The target was a bacterial PIN domain-containing protein, or possibly one domain of it: MKFWDSSAILPLLVEEASTPSALGYYENNPEIVAWWGTPVECASALARLEREAKLDSTEITLALGQLAALQAAWHEVQPLDGVRQIAQRLLRLHPLRAADSLQLAAALLVCEHRPKGWQFVCLDTRLSLAAEREGFMVIRNFAD

The starting design was a three-helix minibinder of 63 residues: MELEELVERFRNASPEERKEFMKQLIEFVEELLEDSDDDDDRRRKRLRNSLEFLRAVFKPMNQ

Predicted starting complex, target first:
């Protein structure tokens, strides 16, 4: 099972250095488990790119359509009380931002605290380290 | 149909309707790529990446 952080989703929506690798990995591994908050994180990044004039309105609209296509097909972890409780614990153990703690908490909840056999797909260095310390196999840069 | 309306309809679509809207979205991107300026390498690369992604999503919907 593969849990995808928003940092790994974003290259599927907009061009980044990792986009060719992300597309290839997605084509071979199309099943995604994602956090309920990931669409908001992606929308935030897209809004920033638009404000910075790095993407025009057509490109933003297309990226949002691509996000909607992913959402329609993925398994989404819902914002249950257990996710919040785990996230609060993780913040005391790891130097994470609040949004990153919710990503890792969602992954721990869906794997029922048994990360063995789960892969955490993530491009963020701090979150990747925390996921590894929690027992996930981390897929960095879309490589095993 | 404009891209914004197509995306909004896709977001609100039933599973059966999503297949048809995916086809239309792919066709829209194909037209954008065909009409794009040969000198606009950055925009053309983004459109090719979008097309590759949309086709990867659409392929299982036909099975």
């Amino acid at each position: 099972m593969k849990f995808w952080d928003s940092s790994a989703i974003l290259p599927l929506l907009v061009e980044e250095a990792s986009t060719p690798s992300a597309l290839g990995y997605y084509e071979n591994n199309p099943e995604i488990v994602a956090w309920w908050g990931t669409p908001v994180e992606c929308a935030s990044a897209l809004a920033r790119l638009e404000r910075e004039a790095k993407l025009d309105s057509t490109e933003i609209t297309l990226a949002l359509g691509q996000l909607a296509a992913l959402q329609a097909a993925w398994h989404e972890v819902q914002p249950l009380d257990g996710v919040r409780q785990i996230a609060q614990r993780l913040l005391r153990l790891h130097p994470l931002r609040a949004a990153d703690s919710l990503q890792l908490a969602a992954a721990l909840l869906v794997c029922e605290h048994r990360p063995k056999g789960w892969q955490f797909v993530c491009l963020d260095t701090r979150l990747s380290l925390a996921a590894e310390r929690e027992g996930f196999m981390v897929i960095r840069n879309f490589a095993d | 149909m404009e891209l914004e309306e197509l995306v909004e309809r896709f977001r609100n679509a039933s599973p059966e309707e999503r297949k048809e809207f995916m086809k239309q979205l792919i066709e829209f991107v194909e037209e954008l790529l065909e009409d794009s300026d040969d000198d606009d390498d950055r925009r053309r690369k983004r459109l090719r990446n979008s097309l590759e992604f949309l086709r990867a999503v659409f392929k299982p919907m036909n099975q």

The site was largely helical. The binder's first two helices met the target helix carrying Thr58 to Ala72. Its third helix covered a mostly nonpolar patch formed by the target's Leu12, Leu23, Tyr26, Gln66 and Leu70, with the acidic Glu15, Glu27, Asp56 and Glu59 around the edges. All structures and effects on binding described here were computed predictions, not measurements.

The first design, E52R+P60V, edited the third helix. Binder Glu52 had lain against the target's Leu23 and Glu27, while Pro60 had no lasting contact. This variant was predicted to bind more tightly than the start, and it became the working design. Arg52 formed a salt bridge with Glu27, and Val60 reached target Pro30. Either relief of charge repulsion or the added nonpolar contact could have explained the gain.

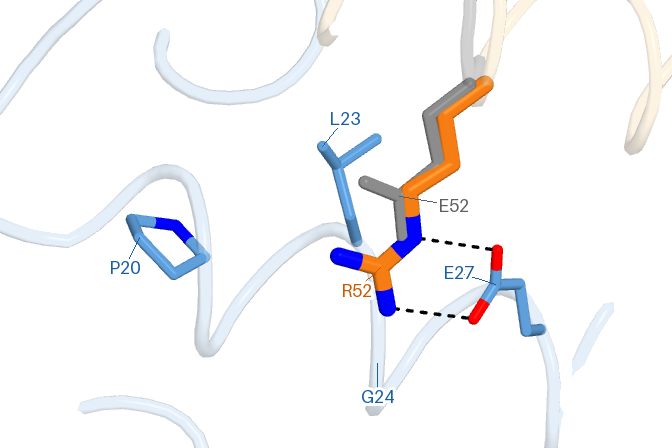
E52R is shown with the old side chain in gray, the new one in orange, and target residues including Leu23 and Glu27 in blue. Throughout, dashed lines are the polar contacts of just the one model drawn; the text counts only contacts that most of the models share.

In F53Y+M61Q, the original Phe53 had nestled among the target's Leu12, Leu23, Gln66 and Leu70, and binder Met61 had no regular partner. The computed result was a large regression from the working design. Tyr53 kept those neighbors and hydrogen-bonded to the Gln66 backbone, while Gln61 bonded to the backbone of target Ala69. Burying a hydroxyl among leucines may have been costly, although Gln61 could also have been responsible.

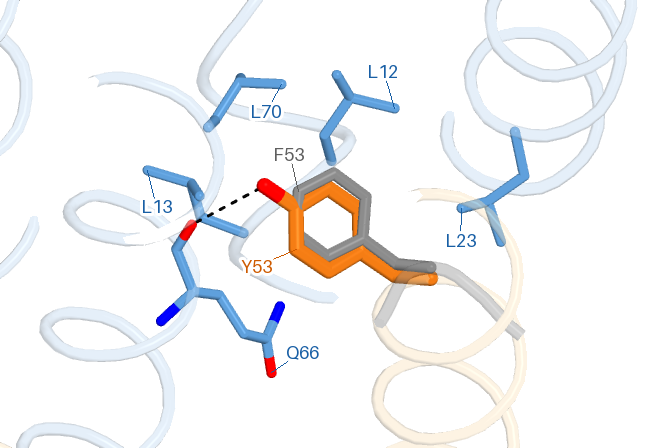
F53Y is shown among target Leu12, Leu23, Gln66 and Leu70.

L3T+R46E replaced Leu3, which touched target Thr61 and Leu62 from the first helix, and Arg46, which touched target Glu15 and paired with Glu59 from the third. These edits greatly weakened the modelled interaction. Thr3 only grazed target Leu64, and Glu46 lost the salt bridge, though it hydrogen-bonded to the Glu15 backbone. Reduced nonpolar packing and an acid placed among acids were both plausible causes.

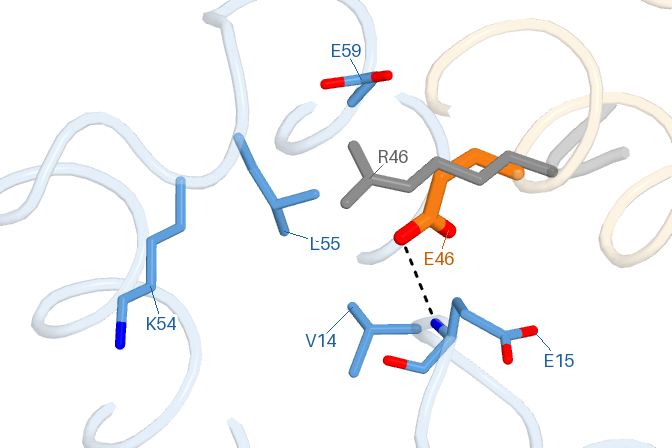
R46E is shown with target Val14, Glu15, Leu55 and Glu59.

F10W+N49H changed Phe10, which covered target Ala68, Ala69 and Ala72, and Asn49, which hydrogen-bonded to target Glu15 and touched Thr19 and Leu23. In the prediction, this variant seemed to bind less strongly than the working design. Both new residues preserved the old contacts, and His49 added target Pro20, so the contacts did not explain the decline.

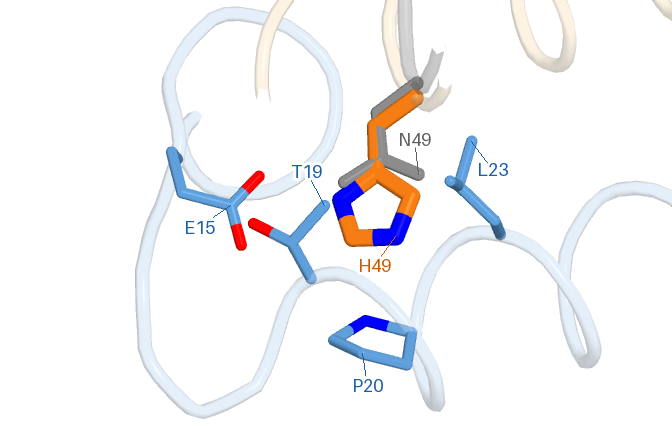
N49H is shown beside target Glu15, Thr19, Pro20 and Leu23.

R46H+L54Q altered Arg46, the partner of target Glu59, and Leu54, which rested on target Gln66. The variant was predicted to bind far less tightly than the working design. His46 touched Glu59 without a salt bridge, Gln54 hydrogen-bonded to Gln66, and binder Met22 and Val57 lost contact with target Ala69. The new hydrogen bond apparently did not offset the loss of charge pairing, nonpolar packing or both.

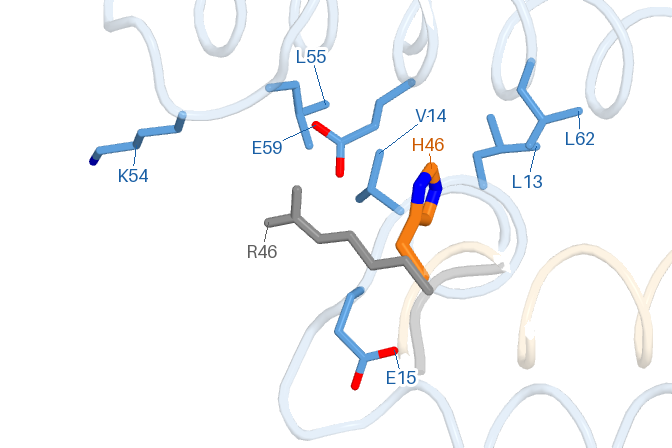
R46H is shown with target Glu15, Leu55, Glu59 and Leu62.

L3S+R18Y replaced Leu3, beside target Thr61 and Leu62, and the second helix's Arg18, beside target Ala72. The prediction was a step down from the working design. Tyr18 added packing and a backbone hydrogen bond at target Ala69, but Ser3 moved to target Leu64, and binder Glu4 and Val7 lost contacts. The same losses had accompanied Thr3, suggesting that a small polar residue here let the first helix slip.

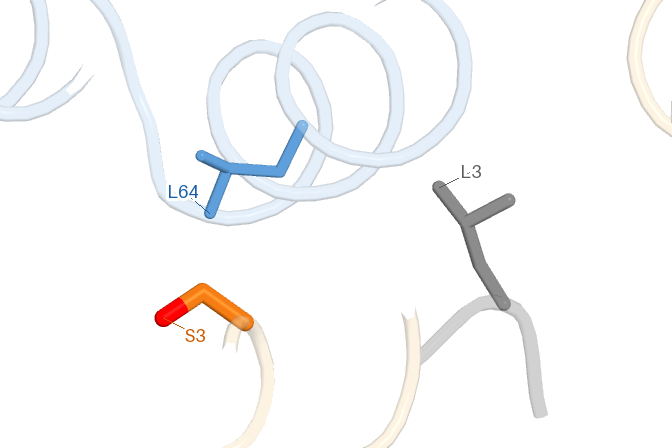
L3S is shown near target Leu64, with the old binder laid onto the new pose.

F10S+S50V edited Phe10, over the target's three alanines, and Ser50, which touched target Leu62 and hydrogen-bonded to Gln66. Together the edits sharply weakened the predicted interaction. Ser10 scarcely reached target Ala68, and Val50 lay against Leu62 and Gln66 without the hydrogen bond. Alanines leave room for a broad ring, so uncovering them was probably costly, though the effect of Val50 could not be separated.

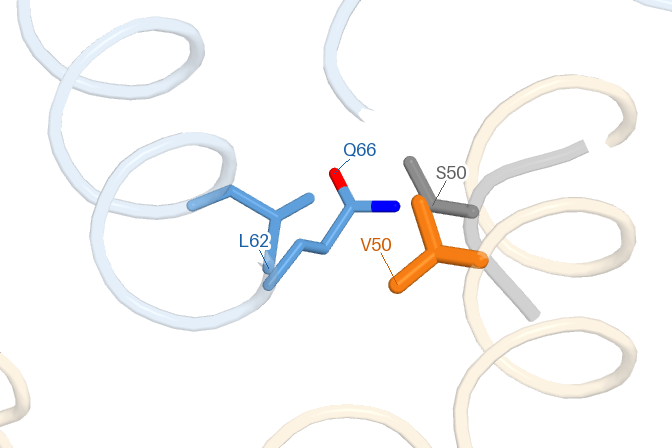
S50V is shown against target Leu62 and Gln66.

F53G+V57T changed Phe53, in the target's leucine patch, and Val57, which touched target Tyr26 and Ala69 one turn farther along. The modelled variant appeared to bind less strongly than the working design. Gly53 offered only a backbone hydrogen bond to target Gln66, while Thr57 bonded to Tyr26 and Gln66. These polar contacts probably did not compensate for the nonpolar surface removed.

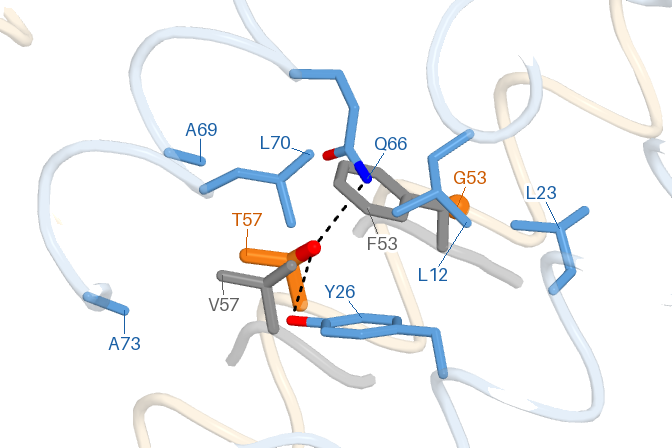
V57T and F53G are shown with target Leu12, Leu23, Tyr26, Gln66, Ala69 and Leu70.

E34A+F53R paired an edit at Glu34, a second-helix residue with no persistent target contact, with another at Phe53 among the target's leucines. Predicted binding was less tight than that of the working design. Arg53 left target Leu12 and Leu70 to form a salt bridge with Glu15, the binder shifted, and its Lys45 lost its own bridge to Glu15. The new charge may have drawn the side chain out of the nonpolar patch.

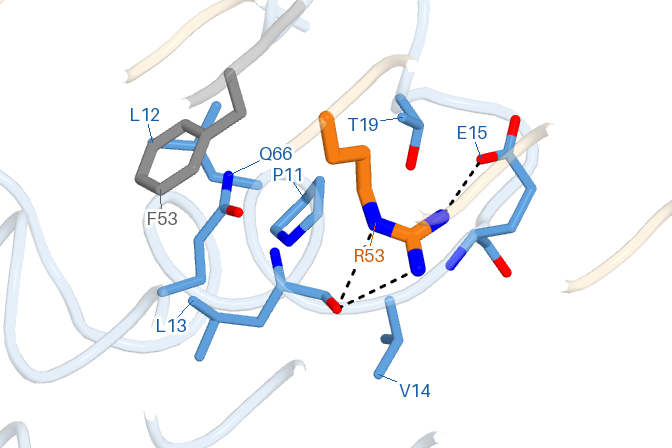
F53R is shown with target Leu13, Val14, Glu15, Thr19 and Gln66.

R43N+R52F replaced two third-helix arginines, which formed salt bridges with target Asp56 and Glu27, respectively. The computed result was essentially no change from the working design, which was retained. Asn43 made no lasting contact, while Phe52 lay against target Leu23 and Glu27. These salt bridges may have contributed little, as is common near solvent, or new packing may have offset their loss.

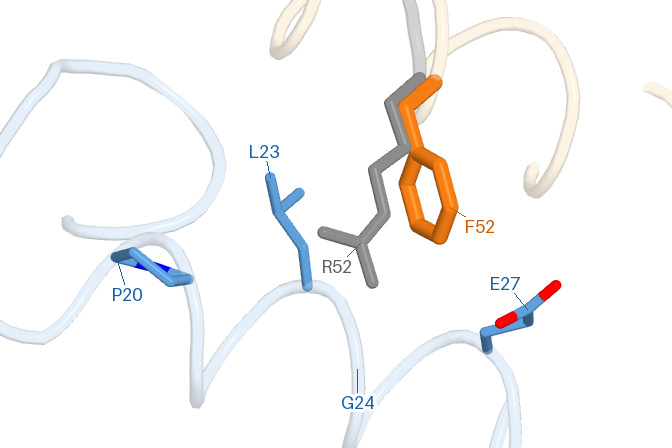
R52F is shown beside target Pro20, Leu23, Gly24 and Glu27.

L25F+L54F changed the second helix's Leu25, which only brushed target Leu62 and Gly65, and Leu54, which rested on target Gln66. The pair strengthened the predicted interaction and was carried into the working design. Both rings reached Gly65, and Phe54 also kept Gln66. Because glycine has no side chain, it leaves a hollow on a helix that the larger residues probably filled better, although neither edit was tested alone.

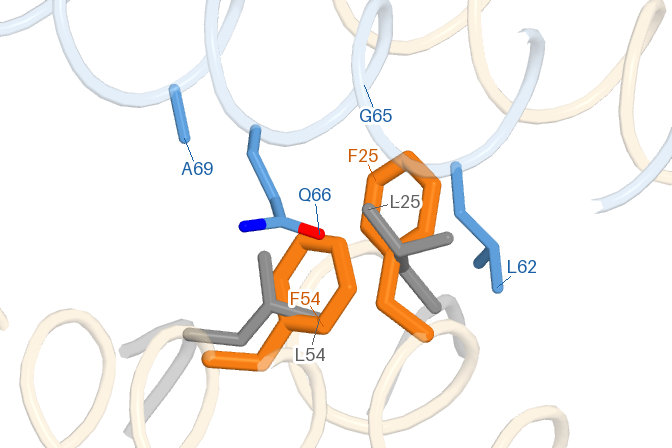
L54F and L25F are shown with target Leu62, Gly65, Gln66 and Ala69.

S50R+M61L replaced Ser50, hydrogen-bonded to target Gln66, and Met61, which still lacked a regular partner. In the model, the variant seemed to bind about as strongly as the working design, and it was not adopted. Arg50 kept the hydrogen bond and added a salt bridge to target Glu59, while Leu61 touched target Ala72 and Ala73. Packing lost by binder Lys45 and Arg46 may have cancelled these gains.

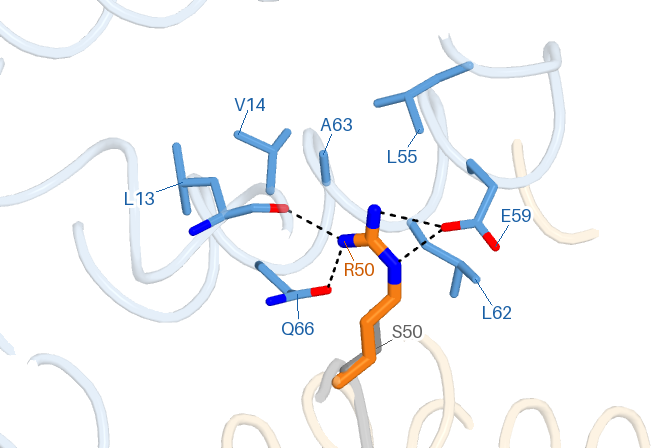
S50R is shown with target Leu13, Glu59, Leu62 and Gln66.

V29T+F53N altered Val29, which met target Leu62 from the second helix, and Phe53, which now touched target Ala69 as well as the leucine patch. The variant was predicted to bind about as tightly as the working design and was set aside. Thr29 barely reached Leu62, while Asn53 kept target Leu23 and Gln66 and hydrogen-bonded to the Leu12 backbone. That bond, or support from the binder's new Phe54, may have made the ring at position 53 dispensable.

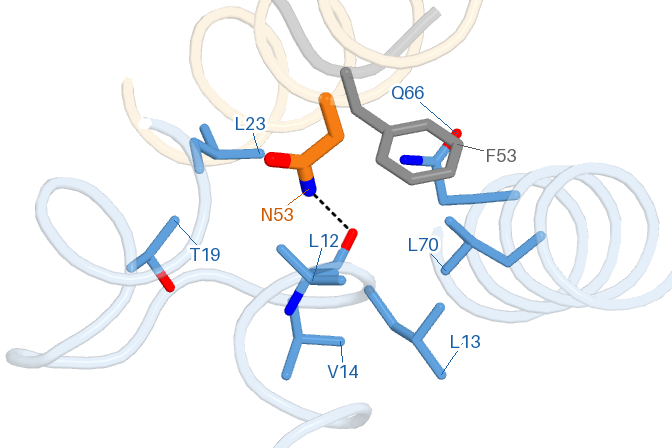
F53N is shown among target Leu12, Leu23, Gln66 and Leu70.

L3F+R52E changed Leu3, against target Thr61 and Leu62, and returned Arg52, paired with target Glu27, to glutamate. The prediction showed no clear change, so the working design stood. Phe3 kept both of leucine's contacts, whereas Glu52 lost the salt bridge and only skimmed target Leu23. This again suggested that the bridge was not essential, and that Val60 might have contributed to the first gain.

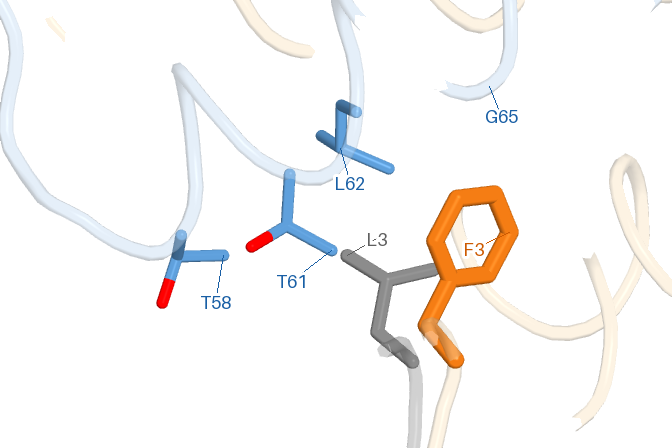
L3F is shown beside target Thr58, Thr61, Leu62 and Gly65.

L3D+R52H edited the same two binder residues, Leu3 on target Thr61 and Leu62 and Arg52 on target Leu23 and Glu27. These edits greatly weakened the computed interaction. His52 hydrogen-bonded to Glu27, but Asp3 lost Leu62, and binder Glu4, Phe10 and Phe25 also lost contacts. Since position 52 had tolerated very different residues, the likelier cause was a short, charged side chain at position 3.

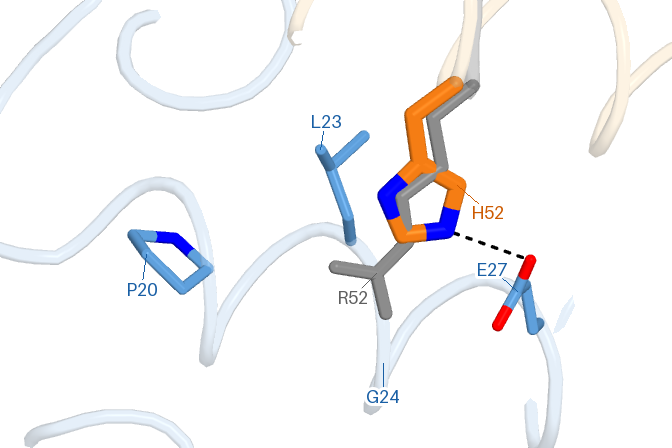
R52H is shown with target Pro20, Leu23, Gly24 and Glu27.

R46H+F53L replaced Arg46, which touched target Glu15 and Leu55 and paired with Glu59, and Phe53 in the leucine patch. The modelled variant seemed to bind about as strongly as the working design and was not kept. His46 again touched Glu59 without a salt bridge, while Leu53 retained all three target leucines and added Tyr26. The tolerance of His46 pointed toward L54Q as the main cost in R46H+L54Q, although the surrounding sequence had since changed.

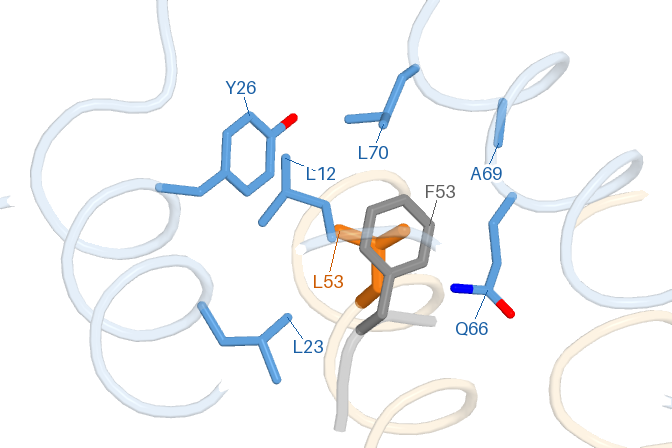
F53L is shown among target Leu12, Leu23, Tyr26, Gln66 and Leu70.

The best design overall carried E52R+P60V and L25F+L54F. It had a confidently modelled interface and was predicted to bind far better than the start.

Its sequence was: MELEELVERFRNASPEERKEFMKQFIEFVEELLEDSDDDDDRRRKRLRNSLRFFRAVFKVMNQ

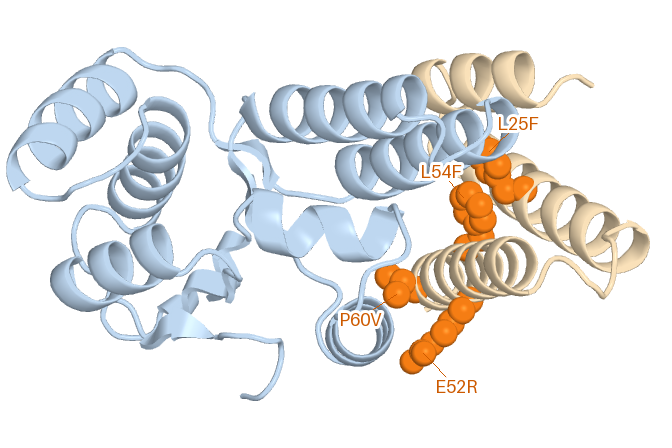
The final complex is shown with the target in pale blue, the binder in pale orange, and side chains that differ from the start as orange spheres.

The predictions chiefly favored nonpolar coverage of the target helix from Thr61 to Ala72. On the binder, this meant leucine or phenylalanine at position 3 against target Thr61 and Leu62, Phe10 over the alanines, and Phe25 and Phe54 together over target Gly65. Designs with small or polar residues at binder positions 3, 10 or 54 all fared worse, although every edit came with a partner.

At the target's leucine patch, the predictions accepted phenylalanine at binder position 53, and also leucine or asparagine once Phe25 and Phe54 were present. Designs with tyrosine, glycine or arginine there, tried before that change, were disfavored. Binder Val57 and Val60 extended the nonpolar contact to target Tyr26 and Pro30, and serine or arginine at position 50 maintained a hydrogen bond to target Gln66.

Around the edges, binder Arg43, Lys45, Arg46 and Arg52 complemented the target's acids, but each of these arginines was replaced in some design without a predicted loss. An acid at position 46 appeared only in a strongly disfavored design. Overall, the predictions favored preserving the nonpolar packing along the target helix over adding hydrogen bonds or salt bridges.